Reading substitutions in a nanobody against a PTS EIIA domain

A histidine on a beta strand, with hydrophobic side chains and a polar loop for neighbors, marks the site examined here. It belongs to the PTS EIIA type-1 domain of the beta-glucoside-specific EIIBCA component from Halalkalibacterium halodurans, and the binder is a 118-residue nanobody. Every structure and binding outcome below is computed, not measured.

The target sequence is: DEAFSSGALGEGIAIEPSEGKLFSPVSGMVTALYPTHHALGITTDRGAELLIHIGLDTVQLDGKFFTAHTIQGAQVEKGDLLIEFDIKEIKAAGYAVTTPVIVTN

The starting nanobody is: QWQLVESGGGLVQAGGSLRLSCTASGFTGIIAAMGWYRQTAGNEREWVAFIFSDGSTFYADSVKGRFTISRDNAKNTVYLQMNSLKPEDTAVYYCATYGLSGGIKRSWGQGTPVTVSS

Residues are numbered sequentially along each chain, not by an antibody scheme. In the starting model, the histidine, target H53, meets F52, D54 and S56 of the binder's CDR2 loop, while binder F58 lies on a nearby hydrophobic patch. CDR3 reaches target E11 to A14, L56 and I102, and the framework touches target E49 and T104. Each variant is made from, and compared with, the working design, meaning the best design so far.

As a result of D54S in CDR2, predicted affinity falls. Binder D54 hydrogen-bonds to target H53 and to the backbone of target T58 and V59. Serine keeps the histidine bond but gives up the backbone bonds, probably because a short hydroxyl cannot bridge what a carboxylate can.

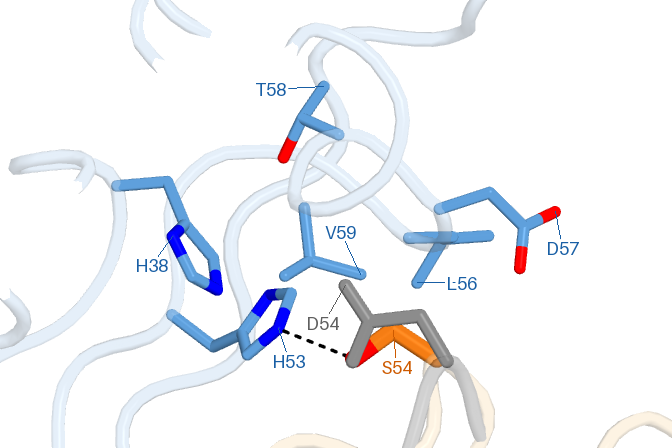
D54S near target H53, T58 and V59, with the old side chain in gray, the new one in orange and target residues in blue. The close-ups each come from a single predicted structure, whose polar contacts are dashed; the text follows the consensus of the predictions, so the two can differ.

In the predictions, I30M in CDR1 together with F52S in CDR2 appears to compromise binding severely. Binder I30 only grazes target L56, whereas F52 rests against target L51, H53 and I102. The variant cannot be placed reliably on the target. Losing the aromatic ring is the likelier cause, though this pair does not separate the two effects.

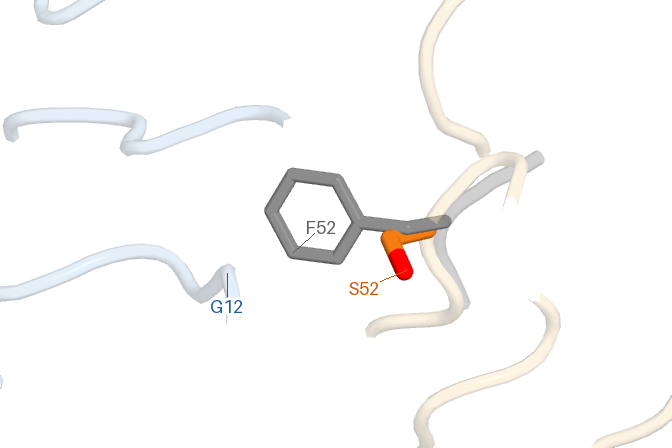
F52S near target G12, with the earlier binder superimposed on the variant.

If F58M is made in CDR2, the binder is expected to bind far worse. The phenylalanine covers target A32, Y34, A39, L40 and L51, and with methionine no dependable complex emerges. The patch seems to need a broad, rigid ring, beyond simple hydrophobicity.

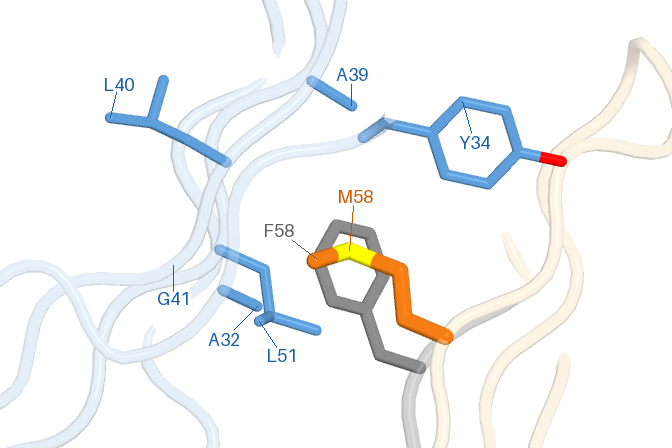
F58M beside target A32, Y34, A39, L40 and L51.

After R106K in CDR3, the binder shows a loss in predicted affinity. Both residues lie against target E11, and the lysine even adds a hydrogen bond through its backbone. Arginine's broad guanidinium group may suit the glutamate better, but the contacts do not explain the loss.

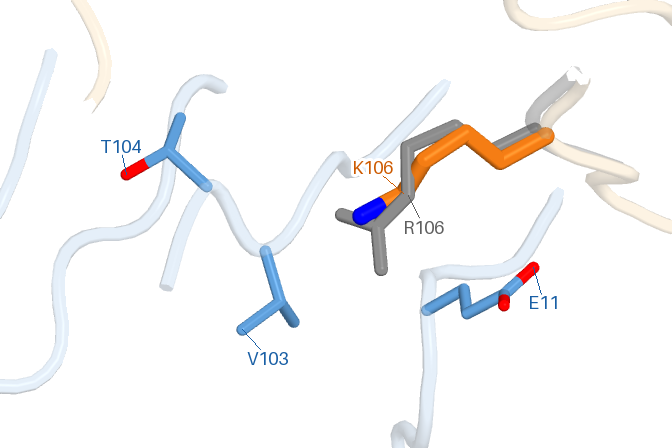
R106K with target E11, V103 and T104.

D54H brings a large loss of computed affinity. The aspartate's bonds to target H53, T58 and V59 give way to an uncertain binding arrangement. A bulkier ring with no negative charge probably cannot fill the carboxylate's role.

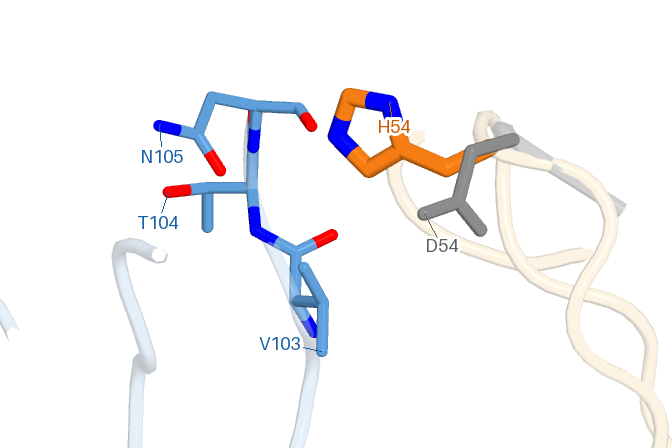
D54H near target V103, T104 and N105, with the earlier binder superimposed on the variant.

According to the models, I104Q in CDR3 probably compromises binding. The isoleucine lies along target E11 to A14. Glutamine keeps target G12 and I13, adds a bond between its backbone and that of G12, and reaches target P100, but leaves E11 and A14. A branched nonpolar side chain may fit this stretch better.

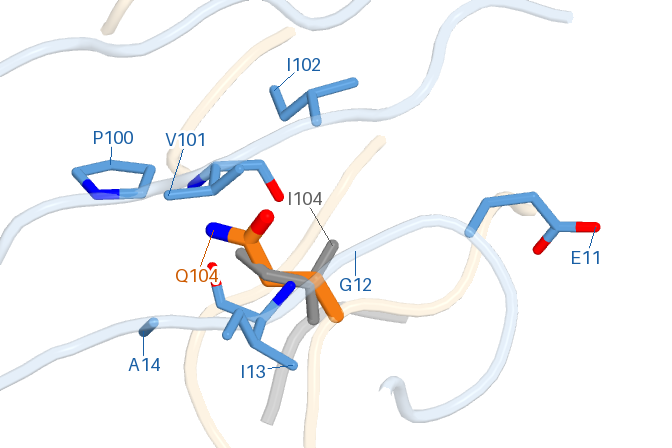
I104Q alongside target E11 to A14 and P100.

If D54V in CDR2 and L100Y in CDR3 are made together, the binder is expected to bind far worse. Valine has no side-chain group to replace the aspartate's hydrogen bonds, and tyrosine puts a larger ring where binder L100 meets target L56. The resulting complex is too uncertain to read contacts from. The earlier losses at position 54 make the valine a suspect, but the tyrosine may contribute as well.

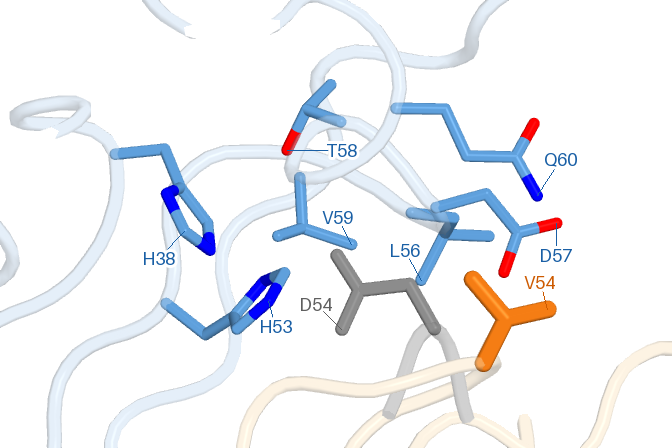
D54V among target H38, H53 and L56 to Q60.

After S56T in CDR2 and Y98F in CDR3, the binder shows a gain in predicted affinity. Threonine keeps the serine's hydrogen bonds to target H38 and H53 and its contact with target Y34, and, being a methyl group larger, also packs against H53. Binder F98, lacking the tyrosine hydroxyl, stays on target I102 and now touches target E11. Either substitution could be responsible, and both enter the working design.

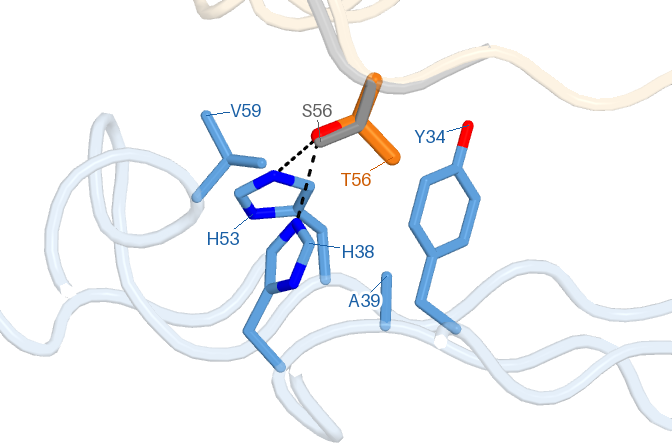
S56T beside target Y34, H38 and H53.

As a result of D54H, this time in the updated working design, predicted affinity again drops sharply. The aspartate still links target H53 to the backbone of T58 and V59, and with histidine the model again finds no reliable placement. The new threonine two positions away evidently does not make the carboxylate dispensable.

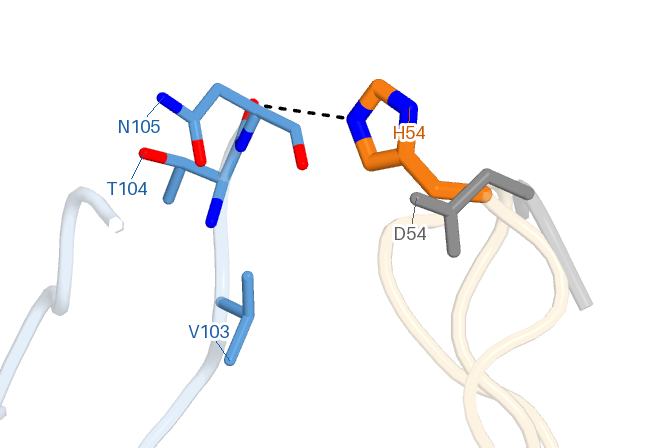
D54H near target V103, T104 and N105, with the working design overlaid on the variant.

In the models, T56M in CDR2 appears to compromise binding severely. Binder T56 fits against target Y34 and H53 while hydrogen-bonding to both target H38 and H53. The methionine variant yields no trustworthy complex. Since serine and threonine are both accommodated here, the position probably calls for a small side chain with a hydroxyl, and methionine is longer and has none.

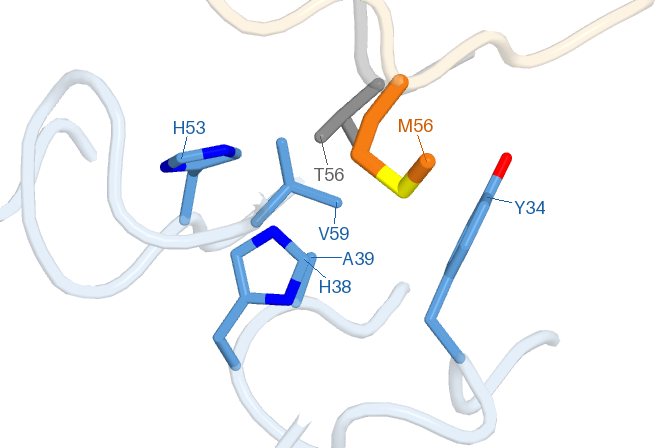
T56M next to target Y34, H38 and H53.

If A32I in CDR1 and T57A in CDR2 are made, the binder is predicted to bind about equally well. Binder residue 32 touches target P100 as either alanine or isoleucine. At binder position 57, alanine loses the side-chain hydrogen bond to target Y34 but keeps the one made by the backbone. Elsewhere, binder W47 and I104 gain packing contacts, while W47 and S53 lose hydrogen bonds. The effects may be small or may cancel, and neither substitution is kept.

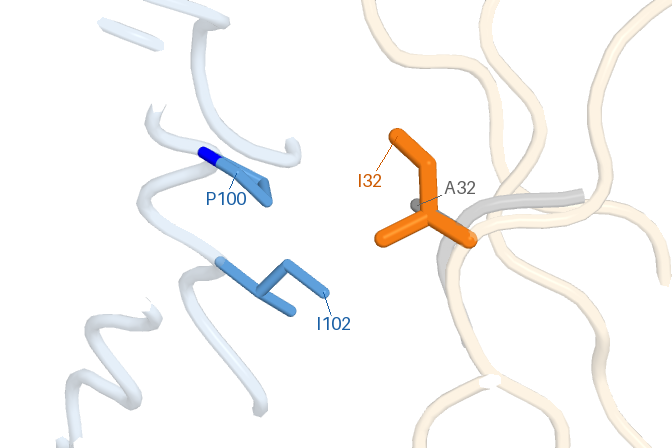
A32I with target P100 and I102.

After T57I alone, the binder shows parity in computed affinity with the working design. Isoleucine, like alanine, gives up the hydroxyl's bond to target Y34 and retains the backbone bond. This suggests that the hydroxyl at position 57 matters little, in contrast to the one next door at 56. The working design is unchanged.

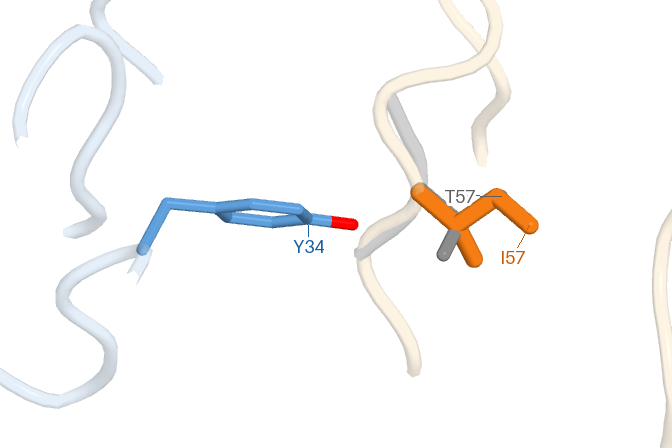
T57I beside target Y34.

As a result of T57F, predicted affinity is gained. The threonine's side-chain bond again disappears, leaving only the backbone bond to target Y34, so the contacts do not explain why phenylalanine does better than alanine or isoleucine. The ring might help shape CDR2, but that is conjecture. T57F joins the working design.

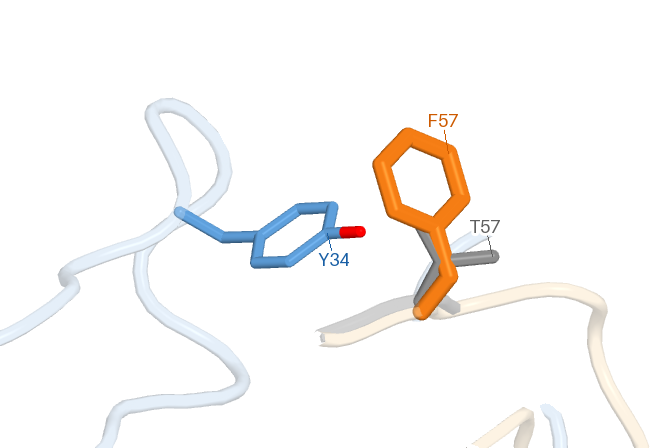
T57F beside target Y34.

In the predictions, I30R in CDR1 appears to be neutral. Where isoleucine just brushes target L56, the longer arginine rests against it, and binder S53 picks up a hydrogen bond to target D57. These additions bring no clear benefit, perhaps because position 30 lies at the margin of the interface. The working design keeps I30.

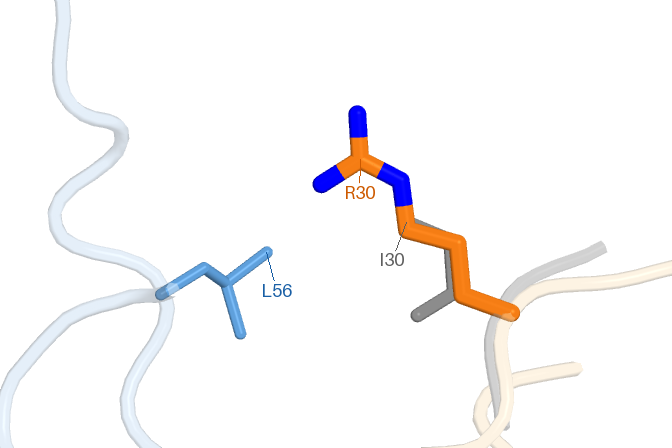
I30R near target L56.

If F58W is made in CDR2, the binder is expected to bind slightly worse. Tryptophan covers the same target residues as phenylalanine, namely A32, Y34, A39, L40 and L51, but binder W47 loses its packing with target E49, and binder F98 with target E11. Set beside the large loss with methionine, this suggests that the patch prefers an aromatic ring and that the bigger one shifts the binder a little.

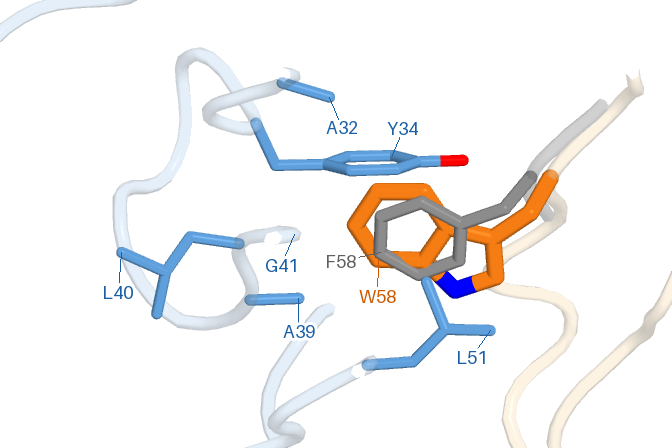
F58W over target A32, Y34, A39, L40 and L51.

After F52T in CDR2, the binder shows a large loss in predicted affinity. In the working design the phenylalanine spans target L51, H53, P100 and I102, whereas threonine reaches only H53. The small side chain probably leaves the hydrophobic surface beside the histidine uncovered. This variant isolates position 52 and supports the suspicion that F52S harmed the earlier pair.

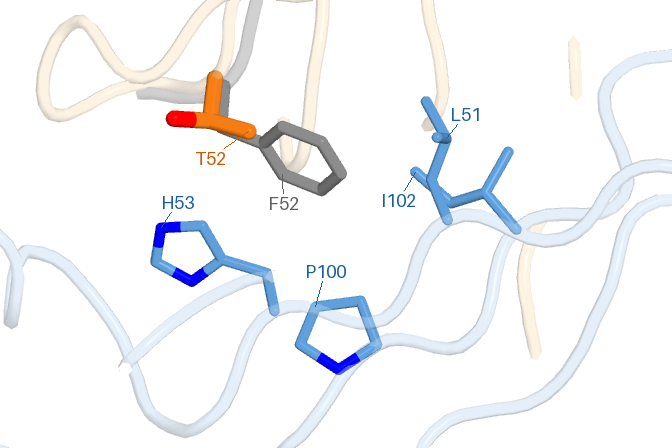
F52T facing target L51, H53, P100 and I102.

G29Y in CDR1 brings a gain in computed affinity. Neither the glycine nor the tyrosine makes a lasting contact with the target, so the interface offers no direct explanation. Glycine allows more backbone freedom than any other residue, and replacing it may steady the loop. G29Y is carried into the working design.

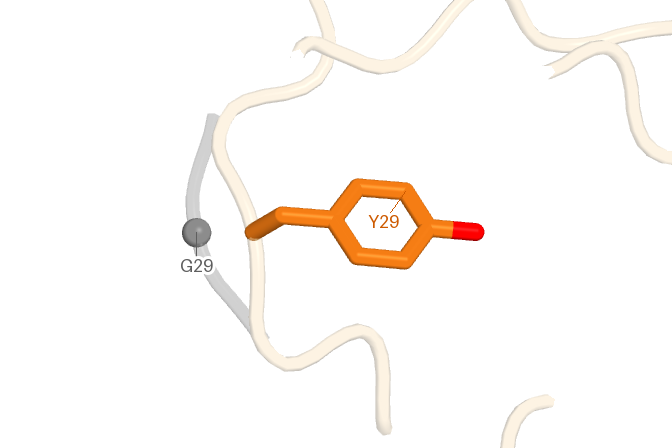
G29Y, with no target residue close enough to be drawn.

According to the models, L100W in CDR3 appears to compromise binding severely. Leucine touches only target L56, while tryptophan also reaches target A14, T98 and P100. However, binder F52 loses target L51, binder I104 loses target P100, and binder R106 loses its salt bridge with target E11. Binder D54 also comes close to the like-charged target D57. The bulky ring seems to gain its own contacts by displacing more useful ones.

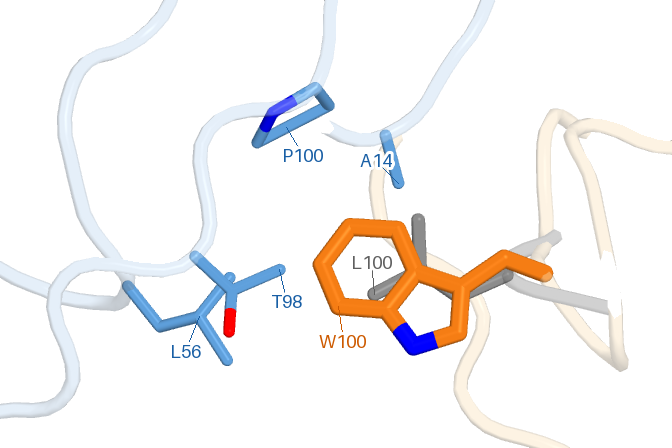
L100W among target A14, L56, T98 and P100.

The best design overall carries G29Y, S56T, T57F and Y98F. It is predicted to bind far better than the starting nanobody, and its interface is modelled with confidence.

Its sequence is: QWQLVESGGGLVQAGGSLRLSCTASGFTYIIAAMGWYRQTAGNEREWVAFIFSDGTFFYADSVKGRFTISRDNAKNTVYLQMNSLKPEDTAVYYCATFGLSGGIKRSWGQGTPVTVSS

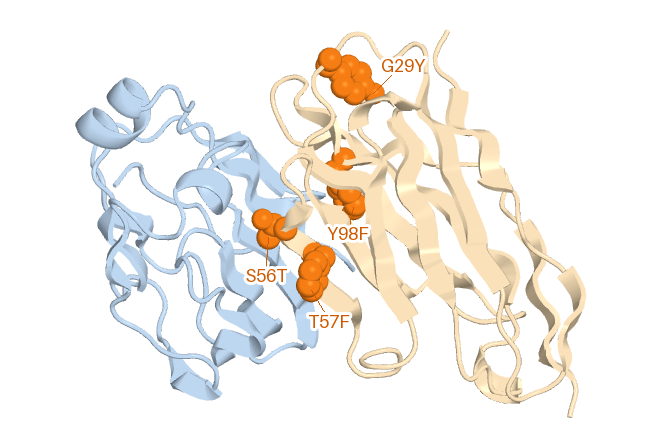
The final complex, with the target in pale blue, the binder in pale orange and the side chains that differ from the start as orange spheres.

Against this target, the predictions favor an interface carried by CDR2, with precise polar contacts flanked by aromatic rings. They favor aspartate at binder position 54, bridging target H53 and the backbone of T58 and V59, and a small hydroxyl-bearing residue at 56, bonding to target H38 and H53. Phenylalanine is preferred at binder position 52, over target L51, H53 and I102, and at 58, on the patch around target Y34 and L40. Phenylalanine at binder position 57 and tyrosine at 29 also improve predicted binding, although neither adds a contact with the target.

In CDR3, the models favor leucine at 100, arginine at 106 beside target E11, and probably isoleucine at 104. Phenylalanine at 98 is supported only in combination with threonine at 56. They argue against replacing the carboxylate at 54, removing the ring at 52 or 58, and putting a much larger side chain at 56 or 100, even one that touches more of the target.